# Antibody Fv design against a carboxymuconolactone decarboxylase-like protein

The target is a carboxymuconolactone decarboxylase-like domain-containing protein, or possibly one domain of it. Its site is largely helical, with adjoining loops, and the binder is an antibody Fv with a heavy chain (HC) and a light chain (LC). Every structure and binding outcome here is computed, not measured.

Target sequence: MNKVEKFNDYRTRMNEKIMAADNKVIKRFFNLDTNAYQQGALNVKTKEMLGLACSMVLRCDDCVKYHLGKCQECGVTDEEVYEVFAIANLIGGSIVIPHFRRAVEYWEELKIS

Starting Fv: VH: QVQLVESGGGVVQPGRSLRLSCAASGFTFSGYSMHWVRQAPGKGLEWVAVIEHEGGMKYYADSVKGRFTISRDNSKNTLYLQMNSLRAEDTAVYYCARAEGPKGPGFRYLDIWGQGTMVTVSS VL: DIQMTQSPSTLSASVGDRVTITCRASQSIYLRLAWYQQKPGKAPKLLIYKASTLESGVPLRFSGSGSGTEFTLTISSLQPDDFATYYCQQRSYPTTFGQGTKVEIK

Backbone model:
Amino acid sequence: MNKVEKFNDYRTRMNEKIMAADNKVIKRFFNLDTNAYQQGALNVKTKEMLGLACSMVLRCDDCVKYHLGKCQECGVTDEEVYEVFAIANLIGGSIVIPHFRRAVEYWEELKIS
Amino acid sequence: QVQLVESGGGVVQPGRSLRLSCAASGFTFSGYSMHWVRQAPGKGLEWVAVIEHEGGMKYYADSVKGRFTISRDNSKNTLYLQMNSLRAEDTAVYYCARAEGPKGPGFRYLDIWGQGTMVTVSS
Amino acid sequence: DIQMTQSPSTLSASVGDRVTITCRASQSIYLRLAWYQQKPGKAPKLLIYKASTLESGVPLRFSGSGSGTEFTLTISSLQPDDFATYYCQQRSYPTTFGQGTKVEIK
Repeated sequence: MNKVEKFNDYRTRMNEKIMAADNKVIKRFFNLDTNAYQQGALNVKTKEMLGLACSMVLRCDDCVKYHLGKCQECGVTDEEVYEVFAIANLIGGSIVIPHFRRAVEYWEELKIS
Repeated sequence: QVQLVESGGGVVQPGRSLRLSCAASGFTFSGYSMHWVRQAPGKGLEWVAVIEHEGGMKYYADSVKGRFTISRDNSKNTLYLQMNSLRAEDTAVYYCARAEGPKGPGFRYLDIWGQGTMVTVSS
Repeated sequence: DIQMTQSPSTLSASVGDRVTITCRASQSIYLRLAWYQQKPGKAPKLLIYKASTLESGVPLRFSGSGSGTEFTLTISSLQPDDFATYYCQQRSYPTTFGQGTKVEIK
């Protein structure tokens, strides 16, 4: 499996186990996350780019992978995604750069998926 | 064998509502993202909506936002489309379709299609 | 939104002809393109995904090529079973189809 397939498989399998715990608070938290990214005053494409930027500043690599996948699904271009990367790198400083490198690697893998 | 069967089409007046169903069999329904695609008589294909596996994200075409609702009941292996405030331009055959690849992204290629159900909106 | 423009709209051909259908995207979609075949009164059938990968059971006379904004479906030697309408699809949200190309008997 390529990097994208491995990540999607892992995420799905672990989310199944998390949801199988049948914990009301966990279920509601996951539902809030889903609702936040639905079409609203901002379109889905814009919300996913916001999630990507925030994830990069927080340096959560799996969050970055998830939102890159969503950005690809929403037709985000190279030019657009690099503007998001630039903002996140500016805000977070040089400590973001290793996560930025991994994000670029994953974005290139998404293009050929 | 993998199968999708749509139902609930019919003739309705503008402004009315209709609910379509799609019964799935032969695969683990809850693991697949599901789509509605429509085709007006003599016209091309138009994507309508998708719901991700596990009942996750829902996405709609601009032409149906605010009027149509996609949903699924994984315990019944059934996909739904609630169509409110119907217009003449909603007249079409409505197909349900499966996104290829279990547990994959919602926007993928559509590898299994149902036979379609006809919705006619006229005075 | 990404517009998909197919050409030609209608194509007349004879059995044995090489048929080429083109699809152009309004922005790069990389390899994220599929081709579907639809016969009258039937649901569409997936032929090709990821621009050039044949779906299982699709005859080898079908091939797809292209990347970025320009894509081609080719039928190397048209058979009676191939008279149908062909649609391209880009898979990003909102997913869009080309207007279709009807392949008719000459």

Numbering is sequential along each chain. Binder residues carry HC or LC, and residues without a prefix belong to the target. At the start, CDR-H2 faces T34, Y37 and K70, CDR-H3 reaches T12, E16 and E73, and the light chain covers Q72 through G75, D78 and the C-terminus. Each mutant is made from, and compared with, the parent sequence, meaning the best design so far.

## The light chain around Q72 and D78

LC S92->G removes a CDR-L3 serine that hydrogen-bonds to the backbone of Q72. Predicted affinity for this variant goes up. The glycine only grazes E73, but neighboring LC Y93 gains contact with V44. A smaller, more flexible residue may let the loop settle, outweighing the lost bond. The mutation enters the parent sequence.

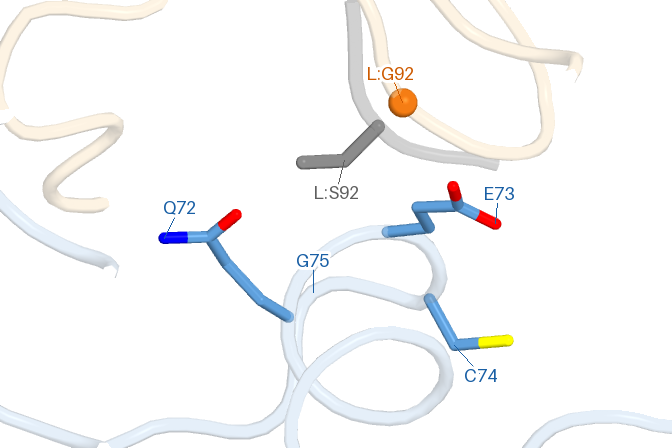
LC S92->G beside Q72, E73, C74 and G75, with the old side chain gray, the new one orange and target residues blue. Dashes in these pictures mark polar contacts in a single prediction; only those that persist from model to model count as bonds in the text.

LC L31->Y + LC Y93->R replaces a CDR-L1 leucine resting against I112 and a CDR-L3 tyrosine that lies on V44 and forms a backbone-to-backbone hydrogen bond with E73. The binder is now predicted to bind the target far less readily, and the pair is dropped. No reliable pose emerges, so there are no new contacts to read, and neither mutation can be blamed alone.

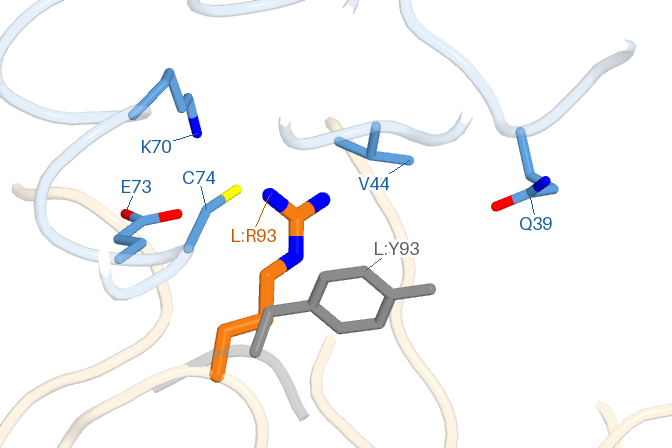
LC Y93->R near V44, K70, E73 and C74.

LC Y30->R changes a CDR-L1 tyrosine that hydrogen-bonds to D78 and leans on K111. Honestly, this mutant looks like a large step backward in the prediction, and the tyrosine stays. The model cannot place the binder with confidence. Arginine could in principle pair with D78, but it may suit K111 poorly, offering a like charge in place of an aromatic face.

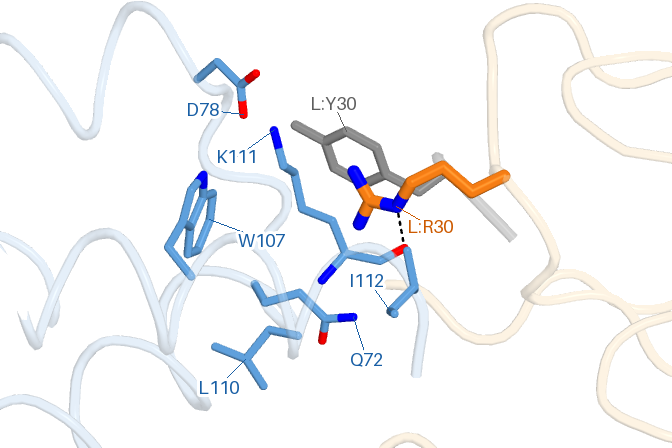
LC Y30->R among Q72, D78, K111 and I112.

## The heavy-chain loops along the target's helices

HC F107->Y adds a hydroxyl to a CDR-H3 ring that sits against E73. With it, the binder may well bind the target less avidly, according to the model, so the parent sequence stands. The tyrosine only brushes N8 and E73. HC R108 gains a salt bridge to E73, which LC Y93 also now leans on, but HC K103 loses its backbone hydrogen bond to T12. The hydroxyl plausibly nudges the loop out of position.

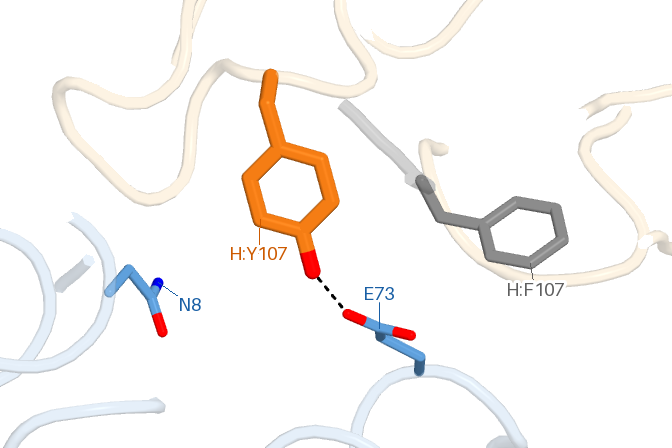
HC F107->Y near N8 and E73, with the old binder laid onto the new pose.

HC G55->L adds a side chain at a CDR-H2 position with no stable target contact. Predicted affinity rises. The leucine nestles against M19 and F30, while HC E54 gains a salt bridge with R11 and a hydrogen bond to N15; HC M57 lets go of Y37. Covering a hydrophobic patch probably anchors the loop and positions its polar neighbor. The leucine is carried forward.

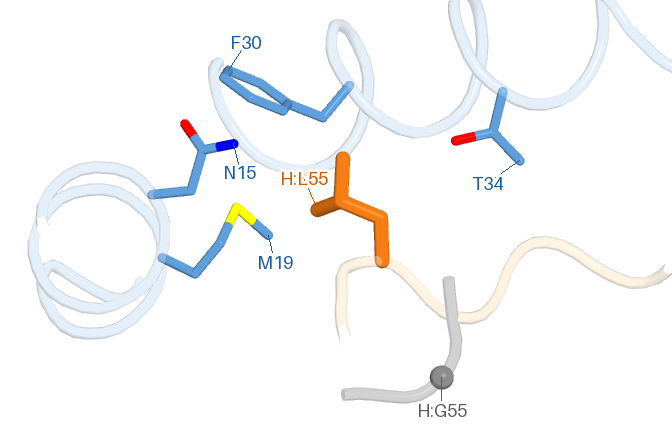
HC G55->L with N15, M19, F30 and T34, the old binder superposed on the new pose.

HC K103->Y replaces a CDR-H3 lysine that rests on T12 and hydrogen-bonds to it through the backbone. The binder is expected to bind less readily, and the mutation is set aside. Tyrosine still touches T12, but the hydrogen bond disappears, perhaps because the bulky ring holds the main chain away.

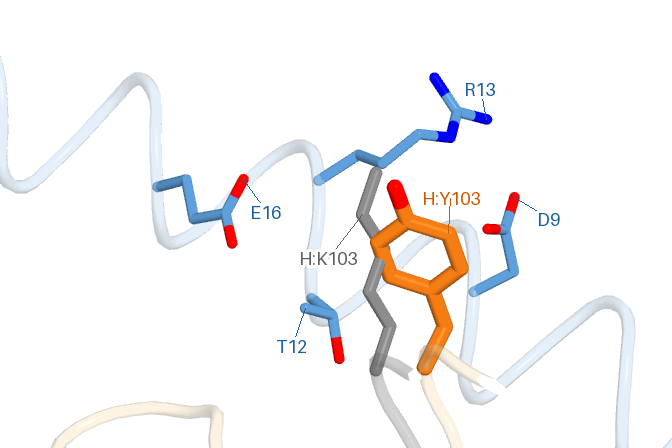
HC K103->Y near D9, T12, R13 and E16.

HC K103->G + HC G104->Q removes that same lysine and builds out the adjacent glycine, which has no lasting target contact. This mutant looks like an improvement in predicted binding. HC G103 keeps the backbone bond to T12. HC Q104 lies along E5 and hydrogen-bonds to its backbone and to N8, and HC R108 forms a salt bridge with E5. Glutamine's amide, both donor and acceptor, seems suited to this polar helix, though the two mutations are not tested separately. Both join the parent sequence.

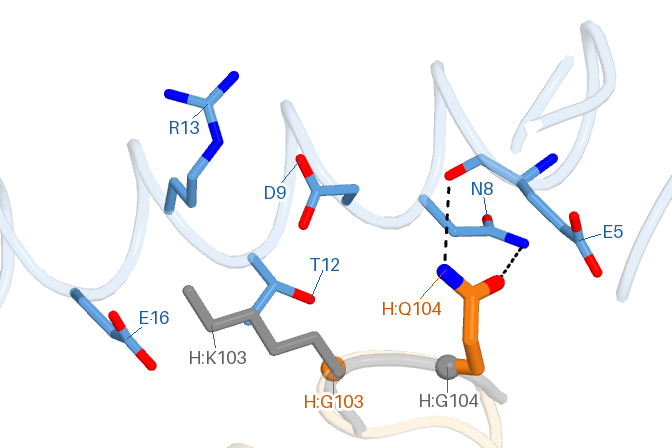
HC K103->G + HC G104->Q along E5, N8, D9 and T12.

HC P105->A alters the next residue, a proline now seated against N8. The model suggests the binder may well bind less avidly, so proline is retained. Alanine makes only glancing contact with N8 and E73, and new contacts from LC Y30 and LC R32 to Q72 do not compensate. The proline ring likely helps hold the loop's shape.

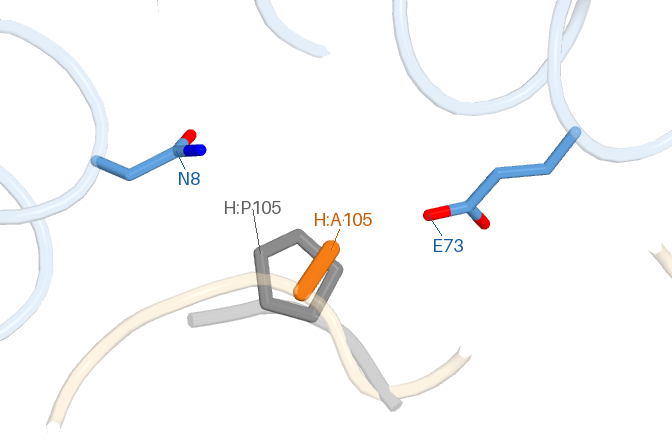
HC P105->A near N8 and E73.

## The acidic residues E73 and D78

LC G92->E puts a carboxylate where glycine just skims E73. Predicted affinity falls sharply, and the parent sequence keeps its glycine. The glutamate presses against the like-charged E73 and the pose shifts. HC R108 picks up a salt bridge to E73, but HC E52 loses its own to K70, and HC G103 loses its bond to T12. Repulsion and crowding are likely causes, consistent with glycine also outperforming serine.

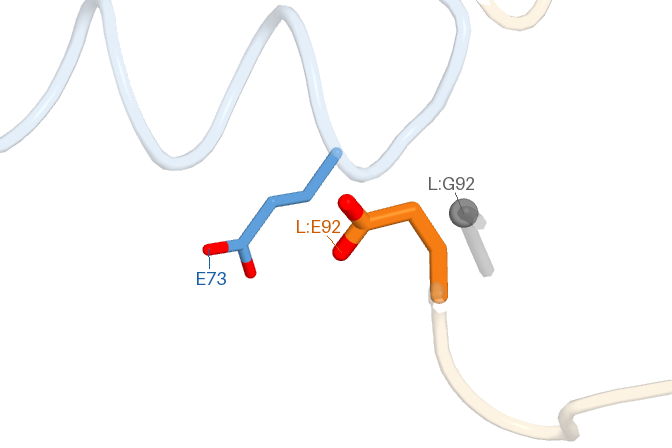
LC G92->E beside E73.

LC Y30->F removes only the hydroxyl from the tyrosine that contacts D78 and K111. The binder is predicted to bind much less readily, and the mutation is discarded. The ring stays on K111, but the D78 hydrogen bond is gone. Across the interface, HC G103 loses its bond to T12 and HC Q104 leaves E5, while HC R108 moves toward E73 and the like-charged K70. Together with the arginine result, this suggests that both ring and hydroxyl help set the whole pose.

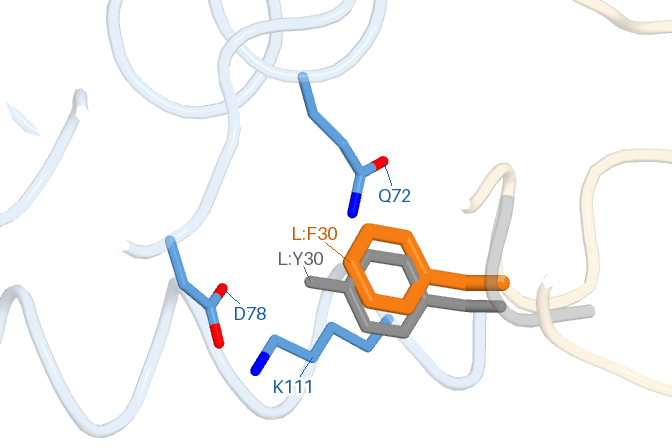
LC Y30->F with Q72, D78 and K111.

## Contacts of CDR-H2, CDR-H3 and CDR-L3

HC M57->N swaps a CDR-H2 methionine lying against T34 for a short amide. In the prediction, this mutant looks like a wash, and methionine remains. Asparagine hydrogen-bonds to T34, apparently an even trade for the nonpolar contact.

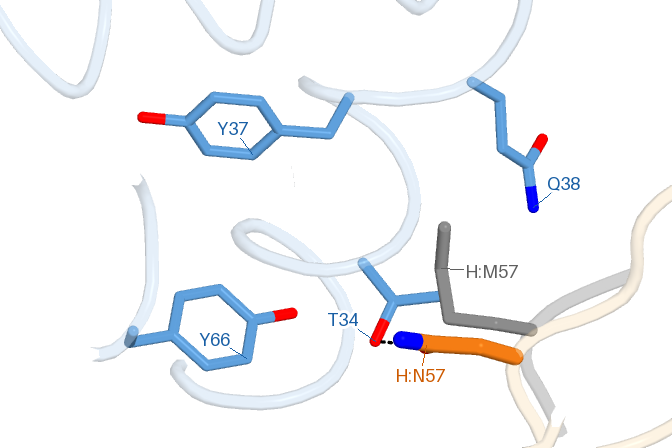
HC M57->N near T34, Y37, Q38 and Y66.

HC P105->V puts a branched side chain in place of the proline against N8. With it, the modelled binder may well bind far less avidly, so the parent sequence is unchanged. Valine still meets N8, but HC H53 and HC G103 lose their hold on T12, and HC L55 slides from F30 toward K27 and T34. Since alanine also falls short, proline's backbone constraint probably matters more than the contact itself.

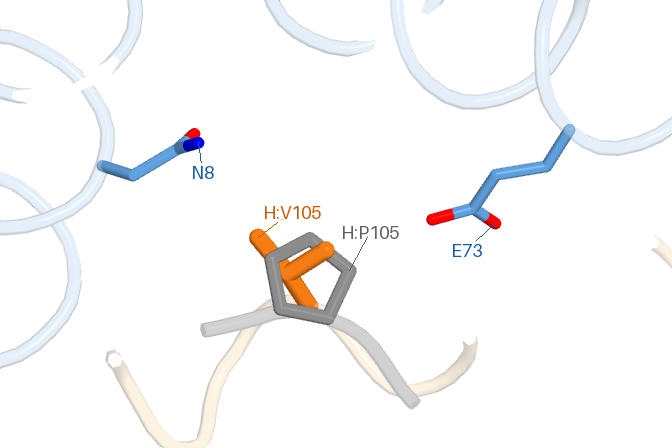
HC P105->V near N8 and E73.

LC Y93->W enlarges the aromatic residue that touches V44 and pairs with the E73 backbone. Predicted affinity drops steeply, and the tyrosine stays. Tryptophan preserves the backbone bond but loses V44. The larger ring may not fit, although that lost contact hardly explains the size of the drop.

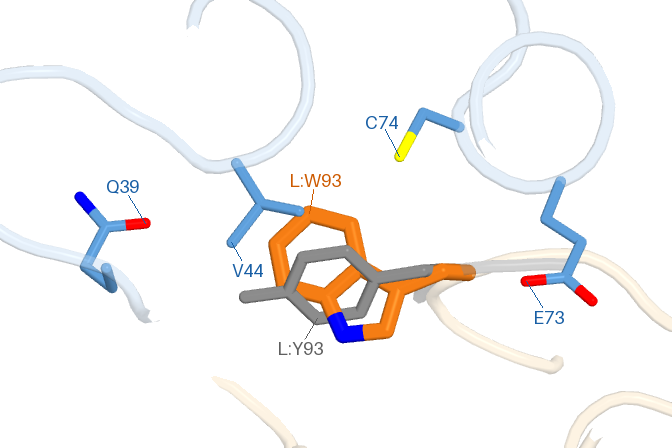
LC Y93->W with Q39, V44, E73 and C74.

HC E54->Q neutralizes a CDR-H2 glutamate that forms a salt bridge with R11 and both touches and hydrogen-bonds to N15. The binder is now predicted to bind more readily. Glutamine gives up the salt bridge, keeps the N15 bond, and settles against T12 with a hydrogen bond to its backbone. The amide can donate to a backbone carbonyl, which a carboxylate cannot, and that may explain the gain. It enters the parent sequence.

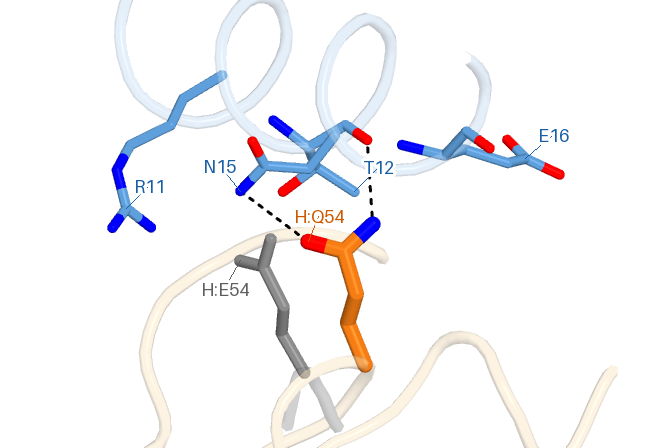
HC E54->Q among R11, T12, N15 and E16.

HC Y59->N shortens a CDR-H2 tyrosine that by now only lightly touches V44 and K70. This mutant looks like a step backward in predicted binding and is not kept. Asparagine grazes V44 alone. Such faint contacts explain little, though the ring may support neighboring residues.

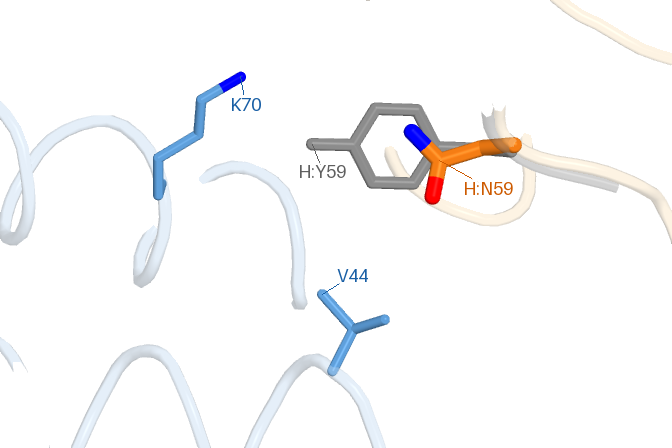
HC Y59->N near V44 and K70.

## The resulting complex

The best design carries HC E54->Q + HC G55->L + HC K103->G + HC G104->Q + LC S92->G. Its predicted binding is far better than that of the starting Fv, and its interface is modelled with confidence.

Final Fv: VH: QVQLVESGGGVVQPGRSLRLSCAASGFTFSGYSMHWVRQAPGKGLEWVAVIEHQLGMKYYADSVKGRFTISRDNSKNTLYLQMNSLRAEDTAVYYCARAEGPGQPGFRYLDIWGQGTMVTVSS VL: DIQMTQSPSTLSASVGDRVTITCRASQSIYLRLAWYQQKPGKAPKLLIYKASTLESGVPLRFSGSGSGTEFTLTISSLQPDDFATYYCQQRGYPTTFGQGTKVEIK

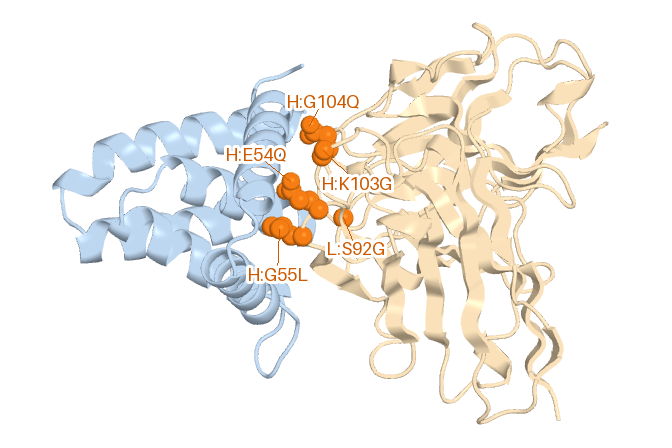
The whole final complex, with the target pale blue, the binder pale orange and side chains that differ from the start as orange spheres.

## What this target wants

On the light chain, the predictions favor tyrosine at LC 30, spanning D78 and K111, and at LC 93, against V44. LC 92 does best as glycine, and an acid there, beside E73, is strongly disfavored.

On the heavy chain, they favor a hydrophobic side chain at HC 55 for F30, and neutral amides facing the N-terminal helix: glutamine at HC 54 for T12 and N15, and at HC 104, together with glycine at HC 103, for E5 and N8. Proline at HC 105, phenylalanine at HC 107 and tyrosine at HC 59 are worth keeping, as are the salt bridges from HC E52 to K70 and HC R108 to E5. HC 57 accepts methionine or asparagine.

The predictions argue against swapping one aromatic for another at LC 30, LC 93 or HC 107, and against changes that cost HC 103 its backbone bond to T12, a loss that recurs among mutants expected to bind more weakly.